Researcher: How does a small helical protein grip a site that mixes greasy side chains with charged ones, when burying grease pays but burying an unpaired charge costs? Our target is a bacterial ATPase, possibly just one domain, and the binder is a 71-residue minibinder.

Target: MSHVVAVMEREAGLGYRLAGVELREASTAEEMGRKVEALSADPGVRLVLLDEDMFRGLPAALQRKLEESRMPVFLPVPALPLRTGAVRPEEYIARLIRRAVGYQIRIRR

Starting binder: MSKAEELVFEAIREIVEKGNIDGSIEYAEEALKEIEKEEMDDEKIGNLALIVALLAGFKYLKHLEEEEENQ

Predicted starting complex, target first:
């Protein structure tokens, strides 16, 4: 699935790697900033999934540029795994479905 | 409703109603194959993001389940 890339920490990216998404590991907003600039220039990339907390740490001008991008589309996503181990499987599934539906609404604006 | 969207619905139902993580993964992977056959526009990119996020979550839960079995 070479047209989809994730930019996040290694552990947060585990589910995406298992789903076949290429992971570009980033541990800081600065590292993410460099990777998204490279990905913006890659014509083979259509969708980039970003760690939401790290995305919020980017300069505001860059956040806006990424939100306006249509080729590729940049989409902030919640970290996986969740930071609290107390979340029940059913609750985790429900939160995931809710977030996934939110992605559709955001893109269709 | 497109074929890919129908498969996403089946994946969600499989896990919610039956607790069948393996079945949900199978449906989500089929949805991914279907959406990849289509030309990408804004609507299809949204559906792709939904499918990828769900599949990533299902795969993560399966990973946790396997770790529990291997205590």
């Amino acid at each position: 699935m070479s047209h989809v890339v994730a930019v996040m920490e290694r552990e947060a990216g585990l589910g995406y790697r298992l789903a076949g998404v290429e992971l570009r590991e980033a541990s800081t907003a600065e590292e993410m900033g460099r990777k998204v600039e490279a990905l913006s220039a890659d014509p083979g990339v259509r969708l980039v999934l970003l760690d939401e907390d790290m995305f919020r740490g980017l300069p505001a001008a860059l956040q806006r540029k990424l939100e306006e991008s249509r080729m590729p589309v940049f989409l902030p996503v919640p970290a996986l795994p969740l930071r609290t181990g107390a979340v029940r499987p059913e609750e985790y599934i429900a939160r995931l479905i809710r977030r996934a539906v939110g992605y559709q609404i955001r893109i269709r604006r | 409703m497109s074929k890919a969207e129908e498969l996403v619905f089946e994946a969600i139902r499989e896990i919610v109603e039956k607790g069948n993580i393996d079945g949900s993964i199978e449906y989500a992977e089929e949805a991914l194959k279907e959406i990849e056959k289509e030309e990408m526009d804004d609507e299809k990119i949204g559906n792709l993001a939904l499918i990828v996020a769900l599949l990533a979550g299902f795969k993560y839960l399966k990973h946790l389940e396997e770790e529990e079995e291997n205590q």

Modeller: Every structure and binding effect here, however plausible, is computed rather than measured. The binder lies against the target mainly through its third helix. Each round mutates the incumbent, our best design so far. Mutated residues are the binder's; the partners they touch are the target's.

Researcher: In helix 3, Leu48 rests on Val4 and Leu47, while Lys59 lies against Leu18 and hydrogen-bonds to its backbone. Do leucine 48 to phenylalanine and lysine 59 to alanine improve complementarity?

Modeller: No, predicted binding worsens. Phe48 adds Met1 and His3, but Ala59 cannot make the hydrogen bond, and the binder's Glu5 loses its salt bridge to Arg108. Those losses may outweigh the extra packing.

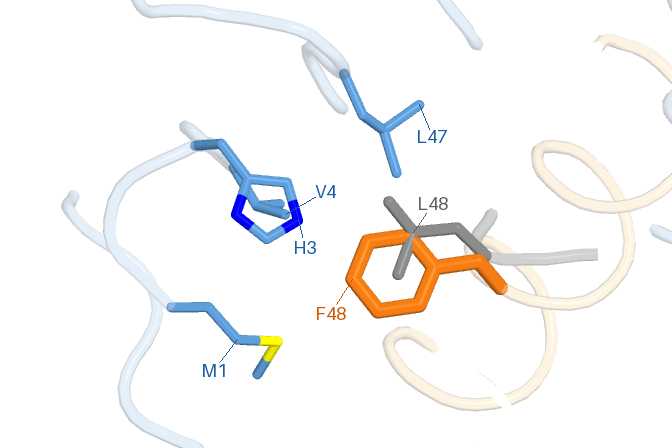
Leucine 48 to phenylalanine near Met1, His3, Val4 and Leu47, with the old side chain gray, the new orange and target residues blue. The close-ups each come from a single predicted structure, whose polar contacts are dashed; only those that persist from model to model count as bonds in the text.

Researcher: Leu32, in helix 2, touches Met1; Asn47, in helix 3, hydrogen-bonds to Gln104. Would leucine 32 to asparagine with asparagine 47 to histidine hold the target more firmly?

Modeller: Less firmly, by prediction. Both contacts survive, and small changes elsewhere run both ways, leaving no clear explanation.

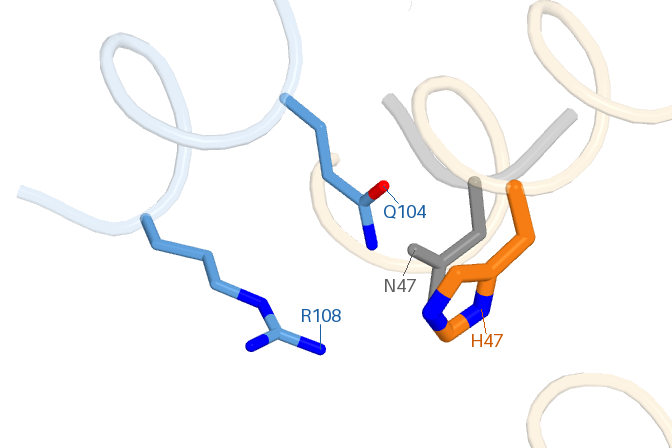
Asparagine 47 to histidine beside Gln104 and Arg108.

Researcher: Val16, in helix 1, grazes Ile97, and Tyr60 packs against Pro81. Would a variant with valine 16 to glutamate and tyrosine 60 to arginine beat the incumbent?

Modeller: Probably not; it is predicted to fall far short. No reliable bound arrangement emerges. Either new charge might be poorly tolerated beside nonpolar surface.

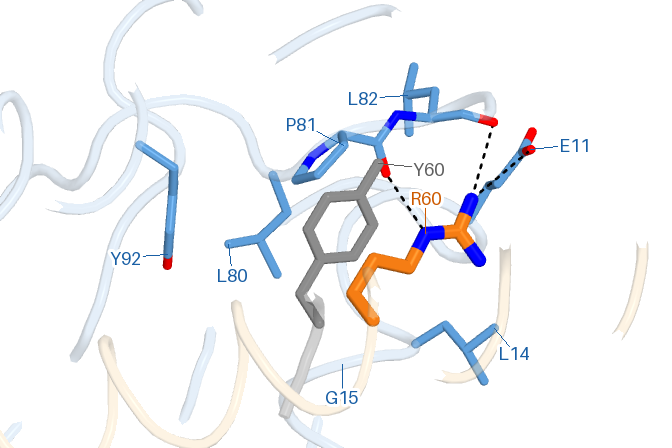
Tyrosine 60 to arginine near Glu11, Leu14, Leu80 and Pro81.

Researcher: At the Ile97 and Val4/Leu47 contacts, would valine 16 to glutamine plus leucine 48 to valine raise or lower binding?

Modeller: Lower it, most likely. Gln16 still skims Ile97, but the shorter Val48 hardly reaches Leu47 and leaves Val4, which may loosen the packing. The binder's Glu43 also loses its salt bridge to Arg108.

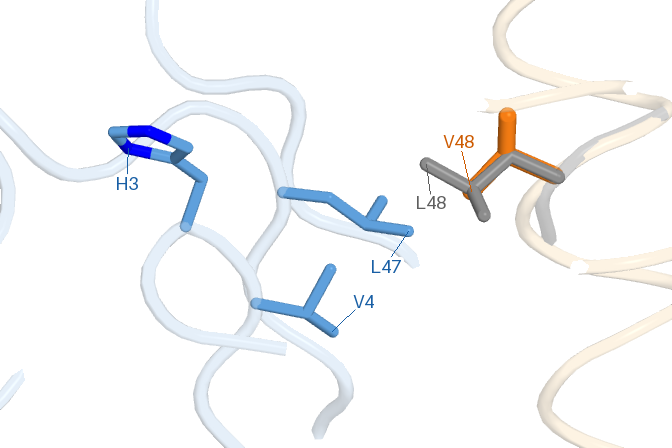
Leucine 48 to valine near His3, Val4 and Leu47.

Researcher: Glu36, in helix 2, brushes Met1 and His3, and Lys59 holds Leu18. Do glutamate 36 to threonine and lysine 59 to serine improve the fit?

Modeller: No, predicted binding is much worse, with no dependable complex to inspect. Serine is plausibly too short to replace lysine's backbone hydrogen bond.

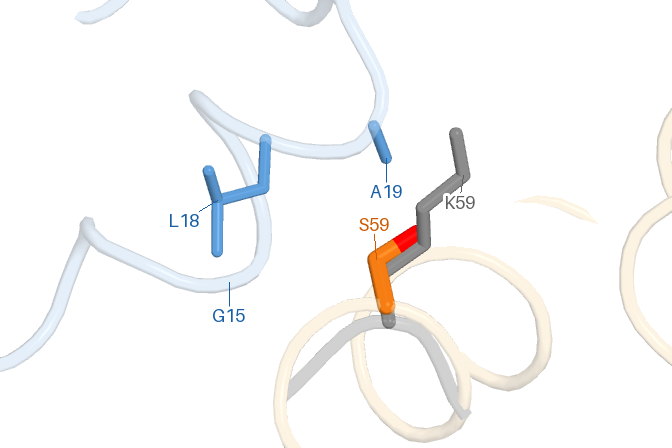
Lysine 59 to serine near Gly15, Leu18 and Ala19.

Researcher: Leu50 sits on Ala100, and Gly57 lies just within reach of Leu80, Tyr92 and Leu96. I'm curious whether leucine 50 to glutamate with glycine 57 to lysine tightens the grip.

Modeller: The modelled grip weakens. Glu50 pairs with Arg99 and Lys57 packs against Tyr92 and Leu96, but both salt bridges to Arg108 and the hydrogen bond to Gln104 vanish. The new side chains may displace the helix.

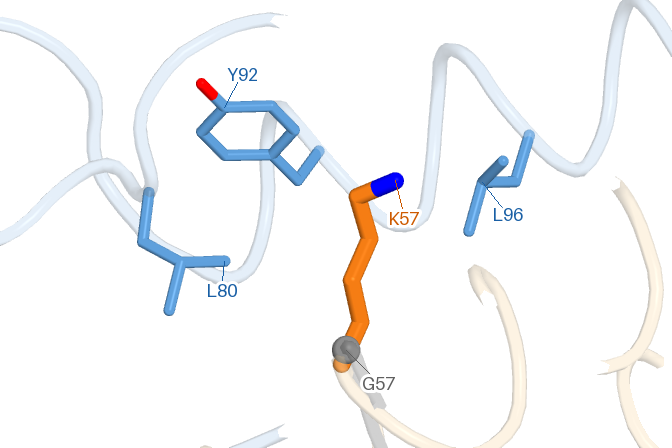
Glycine 57 to lysine among Leu80, Tyr92 and Leu96.

Researcher: Ala56 nestles against Gly15 and Tyr16. If built, would alanine 56 to serine beat the incumbent?

Modeller: Probably not; it is expected to fall short. Serine keeps both contacts, though the binder's Leu48 slips off Leu47. Burying a hydroxyl in this snug spot is probably costly.

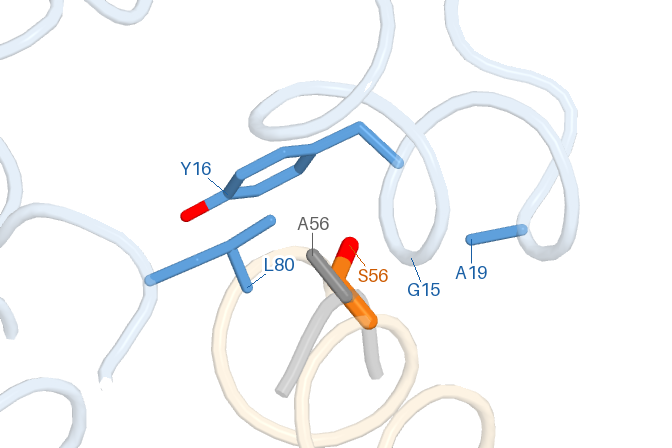
Alanine 56 to serine beside Gly15 and Tyr16.

Researcher: At the Gly15/Tyr16 and Leu18 contacts, which way would alanine 56 to leucine and lysine 59 to glutamate move binding?

Modeller: Sharply down, most likely; the binder finds no credible placement. Leucine may be too bulky, and glutamate cannot donate lysine's hydrogen bond.

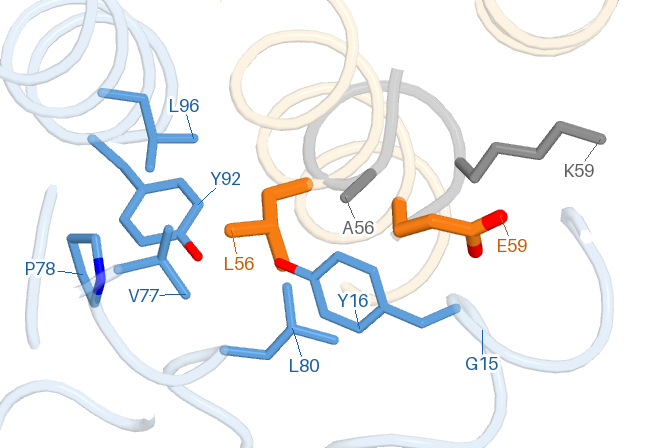
Alanine 56 to leucine and lysine 59 to glutamate, with Gly15, Tyr16 and Leu80.

Researcher: His63, late in helix 3, leans on Leu14. Does histidine 63 to tyrosine improve complementarity?

Modeller: Yes, predicted binding improves, and this becomes the incumbent. The partner is still Leu14, which a larger, less polar ring probably covers better.

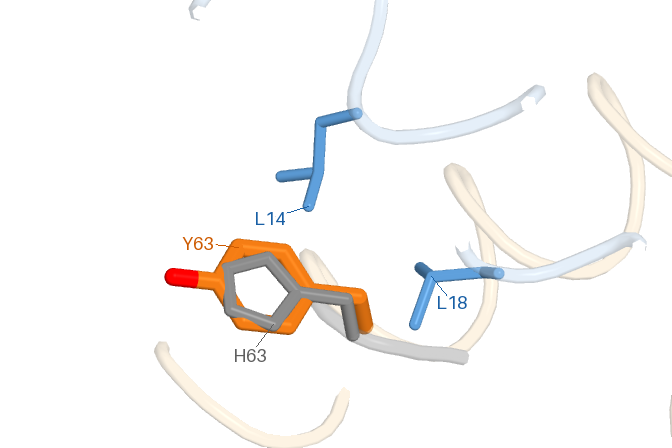
Histidine 63 to tyrosine beside Leu14 and Leu18.

Researcher: Ile12, in helix 1, contacts Ile97, and Leu61 contacts Tyr92 and Ile93. Would isoleucine 12 to leucine with leucine 61 to valine bind more firmly?

Modeller: Far less firmly, the prediction says. Leu12 retains Ile97, but Val61 trades both partners for Pro89, and the binder's Tyr60 loses Leu82. Valine may be too short for that patch.

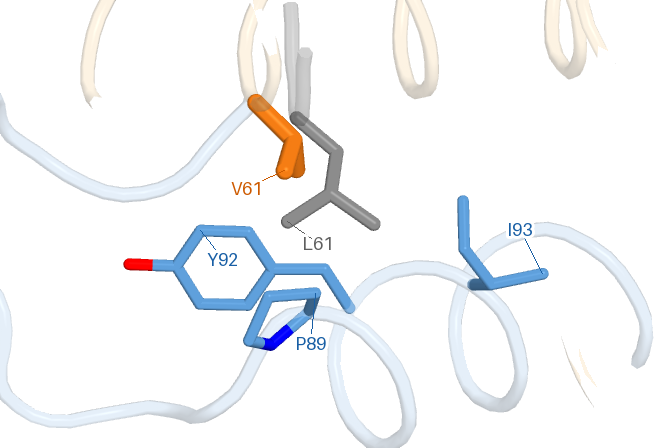
Leucine 61 to valine near Pro89, Tyr92 and Ile93.

Researcher: Leu61 has those two partners, while Leu64 only brushes Leu82. Would leucine 61 to glutamine plus leucine 64 to phenylalanine outdo the incumbent?

Modeller: Probably not; the predicted shortfall is large. Phe64 meets Arg83, and Gln61 abandons Tyr92 and Ile93 for Pro89. As with valine, losing leucine's nonpolar reach is a plausible cause.

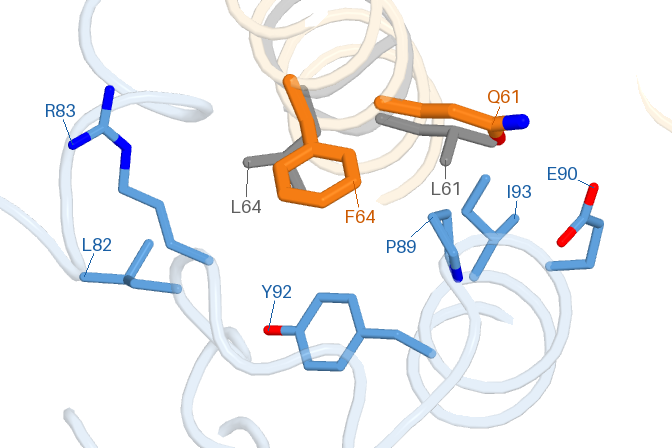
Leucine 61 to glutamine and leucine 64 to phenylalanine, near Arg83, Pro89 and Ile93.

Researcher: Val52 touches Met1 and Tyr16; Gly57 skims Tyr92 and Leu96. Would valine 52 to alanine with glycine 57 to lysine raise or lower binding?

Modeller: Lower it greatly, most likely. Ala52 loses Tyr16, Lys57 presses on Leu80 and Tyr92, and the binder's Leu55 leaves Ala19. This could reflect a gap at one position and crowding at the other.

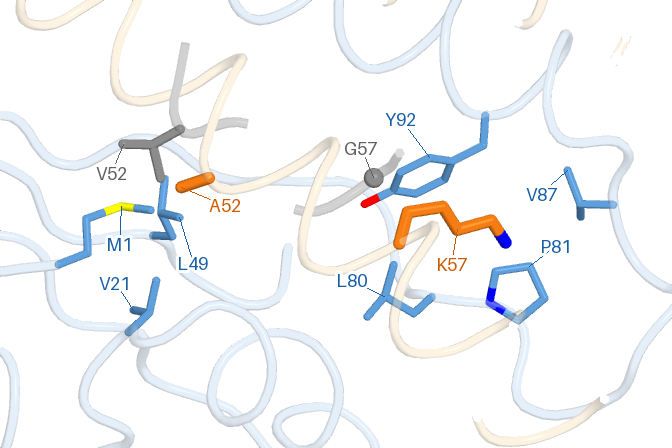
Valine 52 to alanine and glycine 57 to lysine, with Met1, Leu80 and Tyr92.

Researcher: Early in helix 3, Ile45 contacts Arg46 and Val73; further along, Ala53 contacts Ala100 and Tyr103. Do isoleucine 45 to leucine and alanine 53 to leucine improve the fit?

Modeller: Yes, modelled binding improves, and both are kept. Leu45 adds Ile107, while Leu53 adds Leu49 and Val77. Hydrogen bonds to Gln104 and Tyr92 appear elsewhere, though some packing on Tyr16 and Ile93 goes. Fuller nonpolar burial probably helps, but the mutations' shares are unknown.

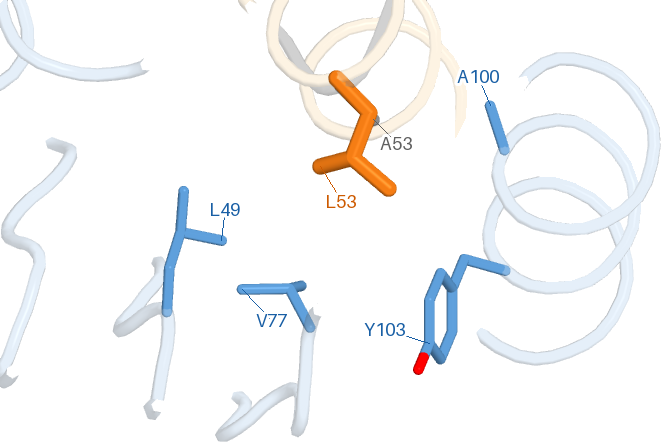
Alanine 53 to leucine among Leu49, Val77, Ala100 and Tyr103.

Researcher: Leu53 now has those four partners, and Lys18, in helix 1, has no steady one. Would lysine 18 to alanine with leucine 53 to proline hold the target more firmly?

Modeller: More firmly, by prediction, so both join the incumbent. Ala18 stays clear of the target, and Pro53 packs against Val77 and Leu96. The binder's Val52 regains Tyr16, Phe58 regains Ile93 and Tyr60 hydrogen-bonds to Glu11, while a few other contacts lapse. Proline usually strains a helix, but here it may reseat it favorably; neither mutation is isolated.

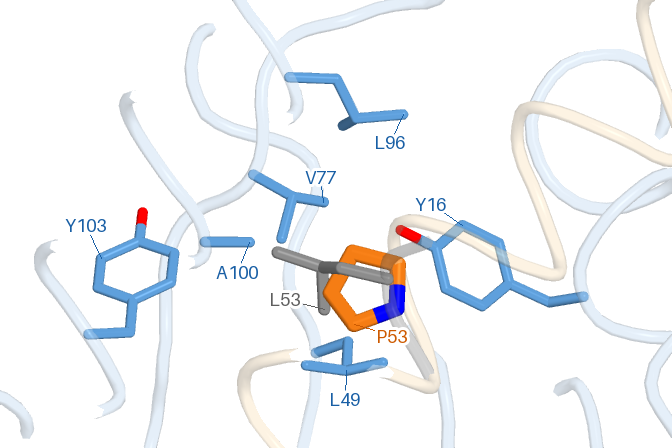
Leucine 53 to proline near Val77, Leu96 and Tyr103.

Researcher: Glu36 brushes Met1 and His3; Ala49 lightly touches Leu47, Leu75, Ala100, Tyr103 and Ile107. Would glutamate 36 to glutamine with alanine 49 to lysine beat the incumbent?

Modeller: Probably not; it is predicted to trail. Gln36 only skims Met1. Lys49 packs against Leu47, Val73, Leu75 and Tyr103 and gains a backbone hydrogen bond with Arg99, but links to Arg70, Gln104 and Val101 break elsewhere. A long, charged side chain probably suits this greasy hollow poorly.

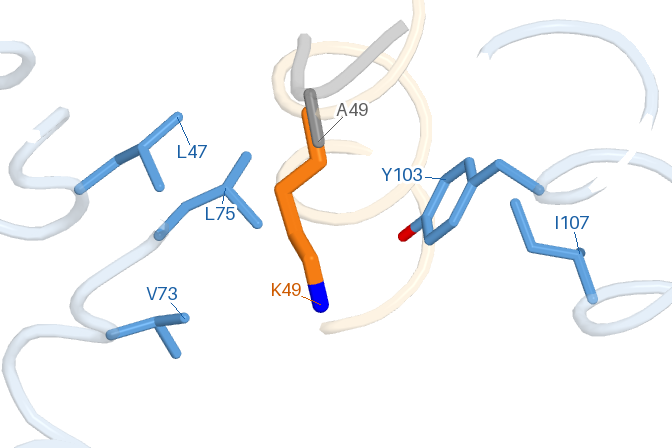
Alanine 49 to lysine among Leu47, Val73, Leu75 and Tyr103.

Researcher: Glu26, in helix 2, has no lasting target contact, and Tyr63 rests on Leu14. Would glutamate 26 to lysine and tyrosine 63 to phenylalanine raise or lower binding?

Modeller: Neither; it would likely stay about the same, so the incumbent stands. Lys26 remains uninvolved, and Phe63 preserves the Leu14 contact.

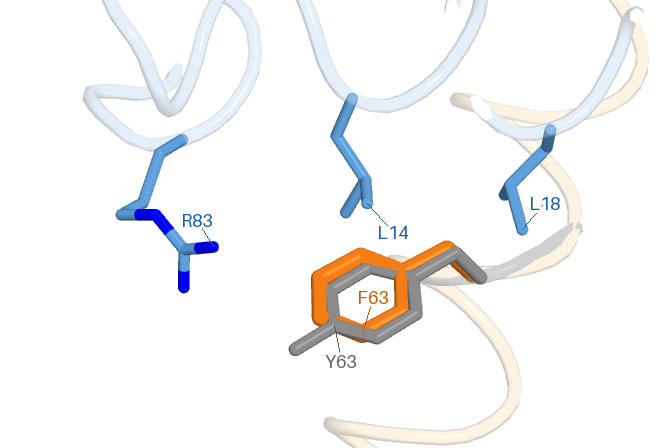
Tyrosine 63 to phenylalanine near Leu14, Leu18 and Arg83.

Researcher: Leu45 contacts Arg46 and Ile107, and Asn47 hydrogen-bonds to Gln104. Do leucine 45 to glutamate and asparagine 47 to leucine improve complementarity?

Modeller: No, predicted binding worsens greatly. Glu45 gains a salt bridge with Arg46 and a hydrogen bond to Tyr103 but leaves Ile107, and the binder's Leu47 finds no stable partner. Contacts with Arg108, Ala100 and Val101 also go. The new bonds apparently cannot repay those losses.

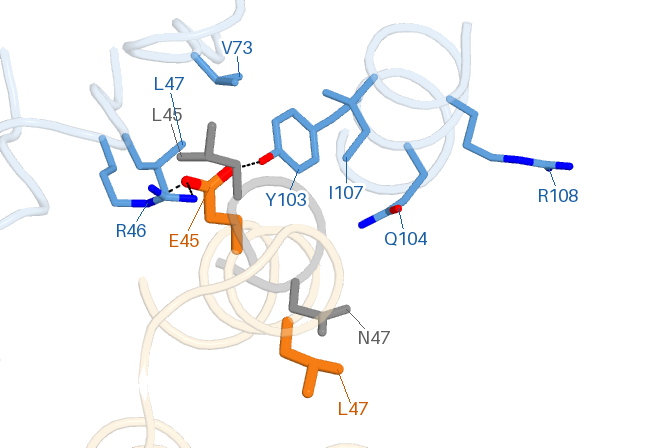
Leucine 45 to glutamate and asparagine 47 to leucine, near Arg46, Tyr103, Gln104 and Ile107.

Researcher: Does tyrosine 63 to phenylalanine alone, at the Leu14 contact, leave the target more firmly bound?

Modeller: About as firmly, by prediction, so tyrosine stays. Phe63 still covers Leu14, suggesting that the ring matters and the hydroxyl adds little.

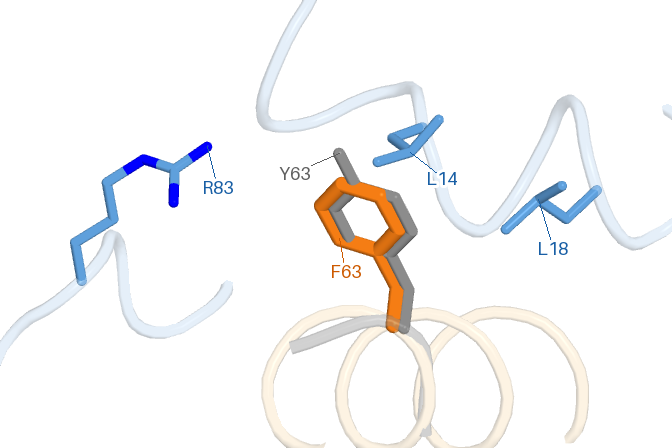
Tyrosine 63 to phenylalanine beside Leu14 and Leu18.

Researcher: Which design is best overall?

Modeller: The one carrying Ala18, Leu45, Pro53 and Tyr63. It is predicted to bind far better than the start, with a confidently modelled interface.

Final binder: MSKAEELVFEAIREIVEAGNIDGSIEYAEEALKEIEKEEMDDEKLGNLALIVPLLAGFKYLKYLEEEEENQ

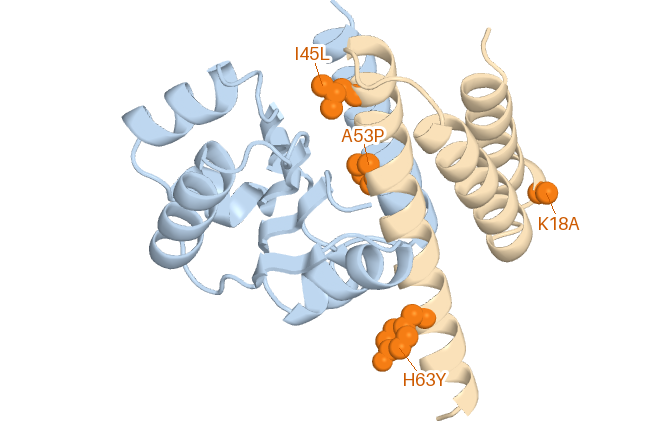
The final complex, with target pale blue, binder pale orange and side chains that differ from the start as orange spheres.

Researcher: So what does this target want from a binder?

Modeller: The predictions favor a largely nonpolar face along helix 3: leucine at binder position 45 against Ile107, valine at 52 and alanine at 56 against Tyr16, proline at 53 against Val77 and Leu96, leucine at 61 against Ile93, and tyrosine or phenylalanine at 63 over Leu14. The binder's Ile12, Leu50, Leu54 and Phe58 cover the target helix from Ile93 to Val101.

They also favor keeping the binder's polar anchors: Glu5 to Arg108, Asp42 to Arg70, Asn47 to Gln104, Lys59 to the Leu18 backbone and Tyr60 to Glu11. They disfavor serine at 56 and, on the less certain evidence of paired mutations, bulk at 56 or 57, shorter side chains at 48, 52 or 61, and charges at 45, 49, 50 or 60, even where a new salt bridge forms.